# Redesigning a minibinder against a bacterial DUF3305 domain-containing protein

The target is a bacterial DUF3305 domain-containing protein.

Target sequence: MLSRKFPVALLMERRQIQQGYWILPHWQLLGVIAGNSLAGKDLGRVAVHSENNCEQFLWTGFGLRLFKDSAESYWYNLVGKTPSLFVVCRADTEYELAPFIVTADYDEAASHMEADDTVFSAPMPPEIYPWLEQYVVANYQPREKKKRKRKSWLEESKYGKGRPKIQQNRG

Starting binder sequence: SRYEELLSLAKQIAEIYLNNPSLPPPTAEKIAEILLKEEDEDDEEEKEIFASAMEEFRKLLEEKDRERRRRQRRQ

In silico complex, binder last:
Amino acid sequence: MLSRKFPVALLMERRQIQQGYWILPHWQLLGVIAGNSLAGKDLGRVAVHSENNCEQFLWTGFGLRLFKDSAESYWYNLVGKTPSLFVVCRADTEYELAPFIVTADYDEAASHMEADDTVFSAPMPPEIYPWLEQYVVANYQPREKKKRKRKSWLEESKYGKGRPKIQQNRG
Amino acid sequence: SRYEELLSLAKQIAEIYLNNPSLPPPTAEKIAEILLKEEDEDDEEEKEIFASAMEEFRKLLEEKDRERRRRQRRQ
């Protein structure tokens, strides 16, 4: 099950900012929190701080899902100066702004920005880094091995017994 | 263990707030309530452990930040 999710929570902030005569909302992602204890939580948000012009929300029910076609992008993320996660959000009638995708793939995040979705970034939780690294090692080989990553992966993982049979699916 | 998972979450949350010094401090009990929503019999004790861990990490990071600012002023 190469596409399991790693459970995350998203800490987001809404602040009201004055621009001329108008008070407009400004959203930001404060960070991504990761851990197995977040598994199984319902999708949704809870206010964790509320003051006159600042509200902070914890979103649960999300996870980081991996795809083989993105392994090269994951590698560039991991070797960068600040490994990051990206959270893609859309306007929502109930929540004003709601996240709907968490990804480590910059190309995926960039395509959503081109489609006028709002994209935030935050540092990658240390709990995710080794999990993502193992996936990249299994599915991507940089440089002269780049065009052989499928073959190399197949040679190393071409055995049904080497993997936990696991569960069912996504996460 | 469950304790180690709660400690890890507390560390991550504390780090977020300390890296953003303009943010108000988190209400540790509120965050613990959300994360422990499964409602088992030990959740009051777990809330106290979580809050204590966050407070300890907050103090440690503040001391580290004070030392960093002190060095910058002397340069």

All structures here are predicted, and every binding outcome is inferred from them rather than measured.

## Step 1: I13M

The binder mutation I13M is expected to make little difference to binding. Ile13, in the first helix, rests against target Ile33, and methionine does the same. Nearby, binder Leu9 picks up a contact with that residue while binder Ile16 gives one up. Either hydrophobic side chain seems adequate here, and the starting sequence remains the working design.

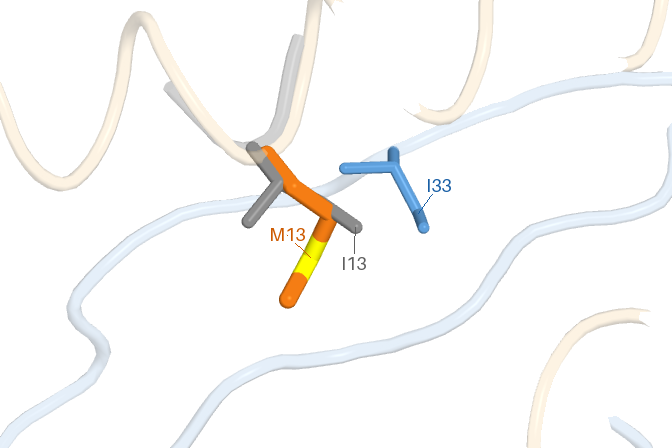
I13M beside target Ile33, with the old side chain in gray, the new one in orange and the target in blue. These views use one predicted model apiece and draw its polar contacts as dashes; the description keeps to bonds found in a majority of the models.

## Step 2: L9P

With L9P, the binder is about as likely to bind as before, by the model. Leu9 lies against target Leu38, whereas proline only grazes target Ile33, Ser37 and Leu38. Proline usually strains a helix, but a new backbone hydrogen bond between binder Glu5 and target Ser37 may offset the cost. The working design keeps Leu9.

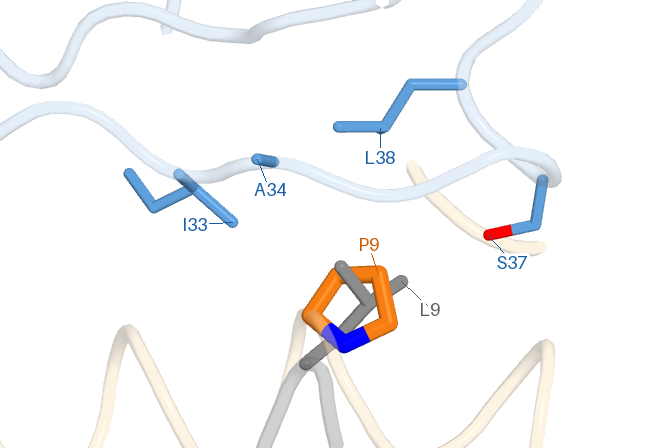
L9P with target Ile33, Ala34, Ser37 and Leu38.

## Step 3: I16H

I16H is expected to hurt binding severely. From the first helix, Ile16 reaches a nonpolar patch formed by target Leu11, Leu30, Gly31 and Ile33. The histidine variant cannot be placed reliably on the target, so its contacts are unknown. A polar ring probably suits this patch poorly, and Ile16 stays.

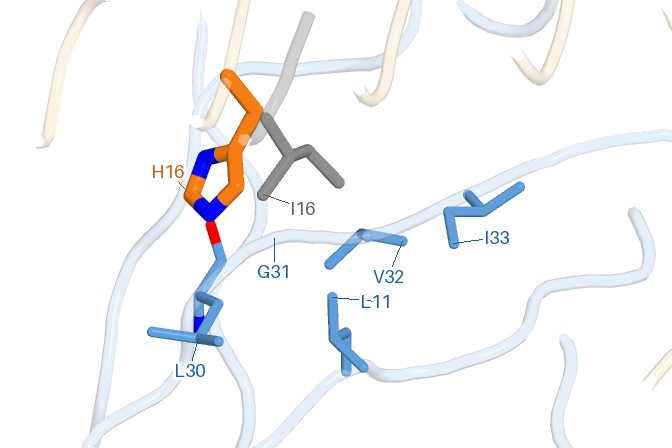
I16H laid onto the working design's pose, near target Leu11, Leu30, Gly31 and Ile33.

## Step 4: I16S

At the same position, I16S makes the design far less likely to bind, by the model. Again, no dependable bound arrangement emerges. Serine is small and polar, and presumably cannot cover the surface that isoleucine buries. Since polar residues of very different sizes both fare badly, the site appears to need hydrophobic bulk. The mutation is discarded.

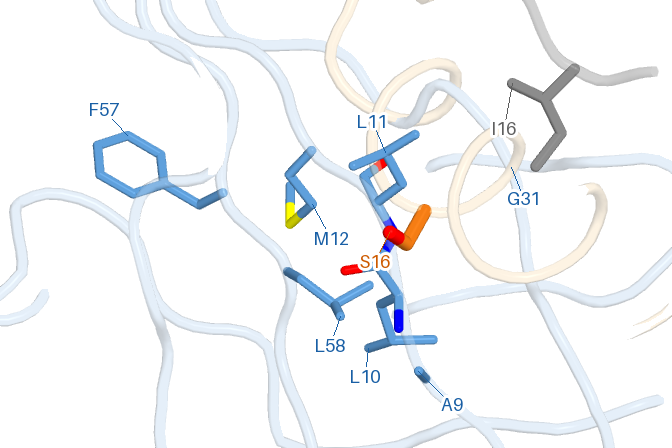
I16S superimposed on the working design's pose, with target residues including Ala9, Leu11, Gly31 and Leu58.

## Step 5: L23K

Predicted binding is essentially unchanged by L23K. In the binder's loop, Leu23 touches target Leu30. Lysine preserves that contact and adds a salt bridge to target Glu13 and a hydrogen bond to target Gln28. It also brings its positive charge near target Arg15, and this repulsion may cancel the gains. Leu23 is retained.

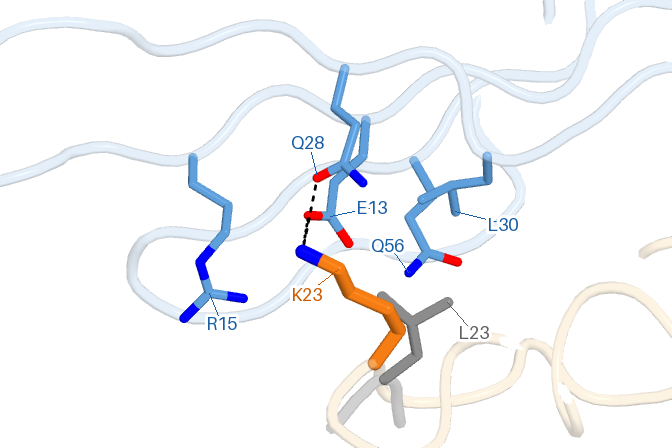
L23K among target Glu13, Arg15, Gln28, Leu30 and Gln56.

## Step 6: I31Y and E39D

Together, I31Y and E39D are expected to help binding. In the second helix, Ile31 contacts target Val48, and the larger tyrosine reaches target Leu58 as well. Meanwhile, binder Ile34 loses target Leu58 and binder Ile16 loses target Ile33. Binder position 39, in a loop, makes no lasting contact as either glutamate or aspartate.

The ring's wider coverage of nonpolar surface is a plausible explanation, but the effects of the two mutations cannot be separated. Both enter the working design.

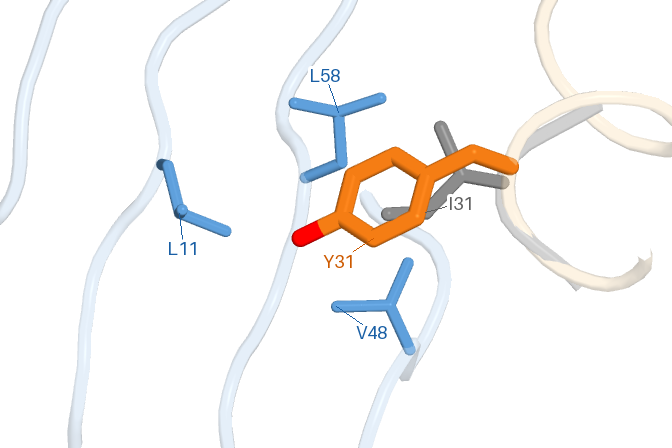
I31Y with target Leu11, Val48 and Leu58.

## Step 7: S8P and I34T

The pair S8P and I34T leaves the design less likely to bind, by the model. Binder Ser8 hydrogen-bonds to target Glu127, while proline merely leans against it. Thr34 keeps isoleucine's contact with target Val46 and adds target Leu58. Elsewhere, binder Glu5 loses its hydrogen bond to target Ser37, and binder Ile16 parts from target Leu11.

The cost could come from proline in the first helix, a polar threonine against nonpolar residues, or both. Neither is kept.

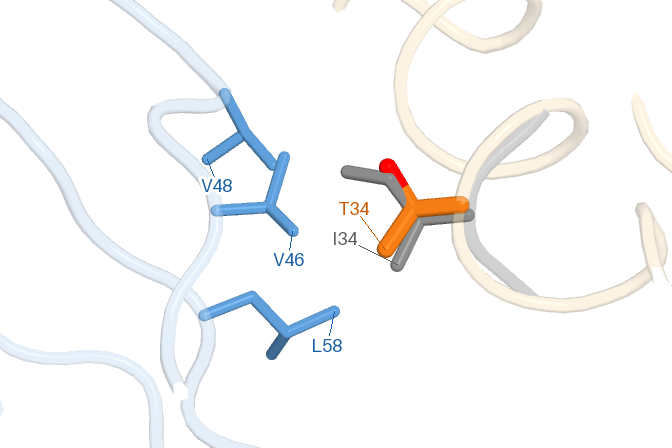
I34T with target Val46, Val48 and Leu58.

## Step 8: L9I

L9I is expected neither to help nor to hurt this working design. The binder side chain trades target Leu38 for target Ile33. Binder Ile16 and Ile34 regain target Ile33 and Leu58, respectively, but the hydrogen bond from binder Glu5 to target Ser37 disappears. These exchanges seem to balance, and Leu9 stays.

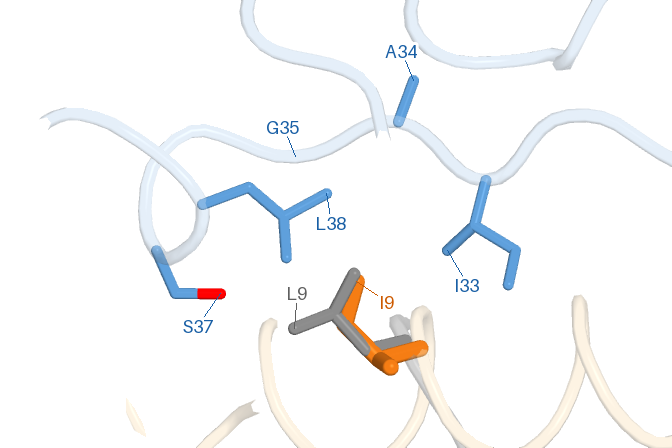
L9I with target Ile33, Gly35, Ser37 and Leu38.

## Step 9: Y31V

By the model, Y31V makes the design more likely to bind. Valine touches target Val48 and Leu58 just as tyrosine does. Binder Thr27 now meets target Val48 and hydrogen-bonds to target His49, while binder Ile16 exchanges target Leu11 for Ile33. Binder Tyr17 loses its contact with target Leu11 and its hydrogen bond to target Gln56.

Removing the ring may let the second helix settle better against the target's strands. Val31 joins Asp39 in the working design.

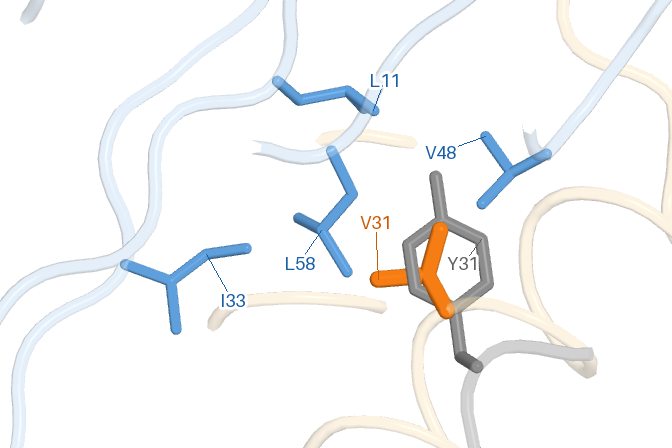
Y31V with target Leu11, Ile33, Val48 and Leu58.

## Step 10: S22I and L35I

Combining S22I with L35I is expected to hurt. In the binder's loop, Ser22 brushes target Glu13 and Arg15, whereas isoleucine finds no stable partner. Binder Leu35 fits against target Ala9, Ile33, Leu38 and Leu58, and isoleucine, which branches closer to the backbone, no longer reaches Ala9.

Either loss might be responsible. Binder Arg2 gains a hydrogen bond to target Ser37 and binder Gln12 gains packing against target Ala34, apparently without compensating. Both mutations are dropped.

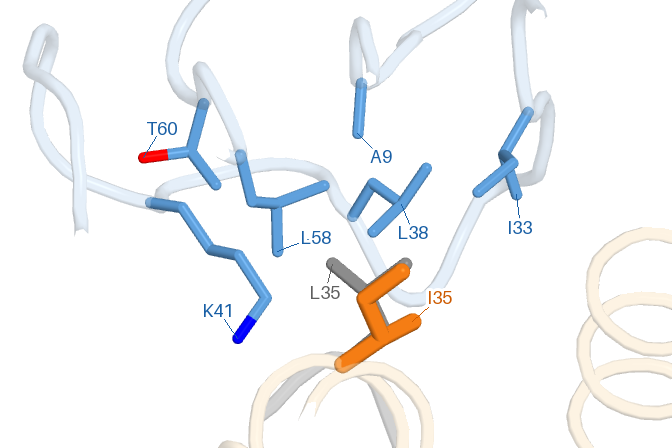
L35I with target residues including Ala9, Ile33, Leu38 and Leu58.

## Step 11: L9I

Now made alongside Val31, L9I is expected to help binding greatly. This time isoleucine keeps the contact with target Leu38 and adds target Gly35, while neighboring binder Ser8 gains packing against target Glu127. Glycine has no side chain, so a branched residue may fit closely against the backbone there.

The background differs from that of step 8 only at binder position 31, which suggests that the seating of one helix affects what the other can reach. Ile9 is carried forward.

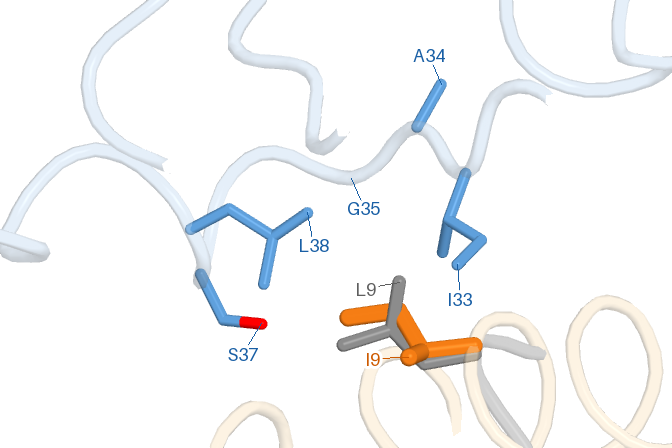
L9I beside target Ile33, Ala34, Gly35, Ser37 and Leu38.

## Step 12: I9T

After I9T, the design is much less likely to bind, by the model. Threonine hydrogen-bonds to target Ser37 but gives up the packing against target Gly35 and Leu38. The backbone hydrogen bond between binder Lys37 and target Lys41 also goes.

Proline's neutral result in step 2 shows that loose packing here is not always penalized. More likely, threonine forfeits the particular fit that isoleucine achieves in this background. The working design keeps Ile9.

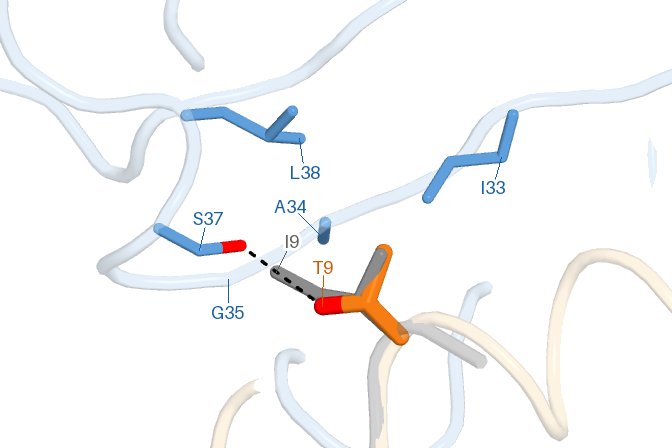
I9T with target Ile33, Gly35, Ser37 and Leu38.

## Step 13: V31I

Restoring the original residue with V31I leaves expected binding about level. Isoleucine holds target Val48 and Leu58 and extends to target Leu11, but binder Gln12 loses both its hydrogen bond and its packing with target Glu127. Either branched side chain seems to serve in this background, so smaller is not simply better. Val31 remains.

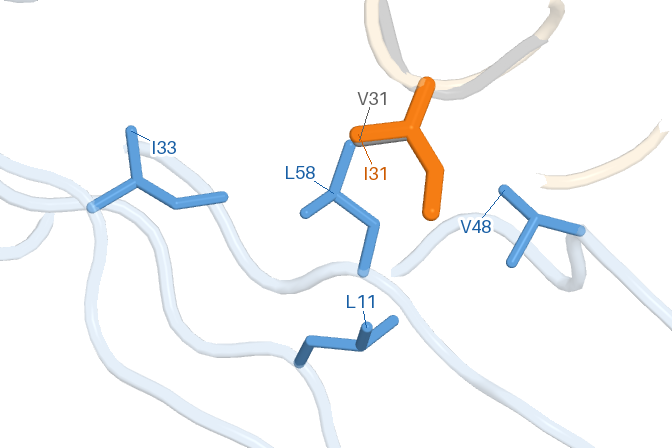
V31I with target Leu11, Ile33, Val48 and Leu58.

## Step 14: L6H

The mutation L6H is expected to hurt considerably. Leucine and histidine alike only skim target Ser37. Binder Ile34 gains target Val46, and binder Gln12 loses its hold on target Glu127, although that same loss is tolerated in step 13. The contacts therefore do not explain the size of the drop. Leu6 may support the binder's own fold, and it is retained.

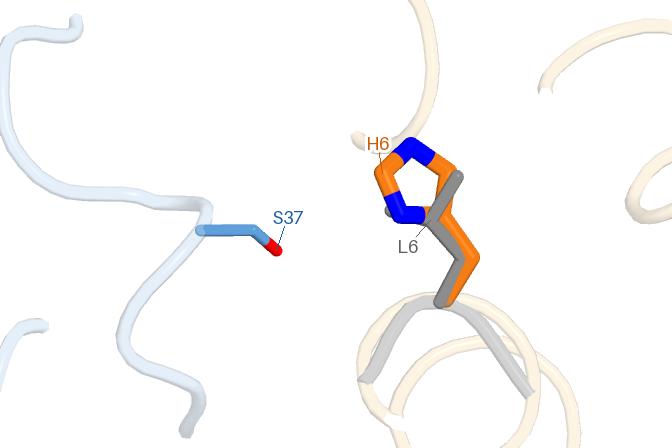
L6H beside target Ser37.

## Step 15: S22Y and K30E

With S22Y and K30E, binding becomes far less likely, by the model. In the working design, Ser22 hydrogen-bonds to target Glu13 and makes a backbone hydrogen bond with target Gln56, whereas tyrosine holds no persistent contact. Binder Lys30 hydrogen-bonds to the backbone of target Ala47 and lies along target Val48, which glutamate hardly reaches.

The whole binder shifts. Its Ser8 and Ile9 lose packing against target Glu127 and Gly35, respectively, and its Asn20 loses a hydrogen bond to the backbone of target Leu30. New contacts from binder Tyr17 and Leu23 seem insufficient in return. Either mutation could drive the shift, and neither is adopted.

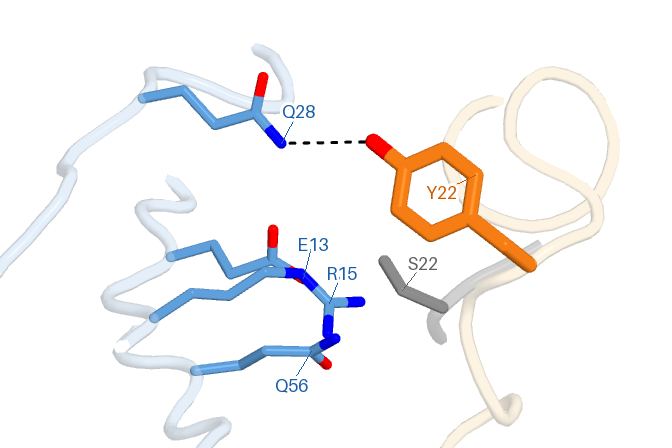
S22Y with target Glu13, Arg15, Gln28 and Gln56.

## The final design and what the target wants

The best design is the one from step 11, carrying L9I, I31V and E39D relative to the start. Its interface is confidently predicted, and by the model it is far more likely to bind than the starting design.

Final binder sequence: SRYEELLSIAKQIAEIYLNNPSLPPPTAEKVAEILLKEDDEDDEEEKEIFASAMEEFRKLLEEKDRERRRRQRRQ

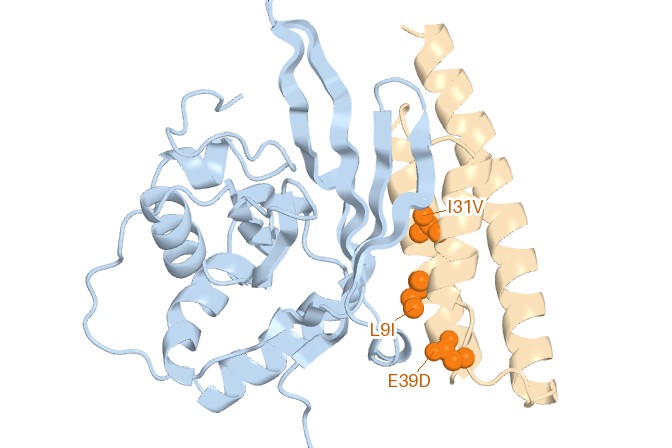
The final complex, with the target in pale blue, the binder in pale orange and side chains that differ from the start as orange spheres.

The predictions favor aliphatic side chains on both binder helices. In the first, Ile16 covers target Leu30, Gly31 and Ile33, isoleucine or methionine at position 13 meets target Ile33, and Ile9 fits against target Gly35 and Leu38. In the second, valine or isoleucine at position 31 covers target Val48 and Leu58, flanked by Ile34 and by Leu35, which reaches target Ala9. The helices appear coupled, since the advantage of Ile9 emerges with Val31 but not with Tyr31.

Around this core, the favored design makes polar contacts: binder Ser8 and Gln12 with target Glu127, binder Ser22 with target Glu13, binder Thr27 with target His49, and binder Asn20 and Lys30 with the target backbone.

The predictions argue against polar replacements for binder Ile16 or Ile9, and against histidine at position 6. They also disfavor the pairs S8P with I34T, S22I with L35I, and S22Y with K30E, though no single member of those pairs can be blamed.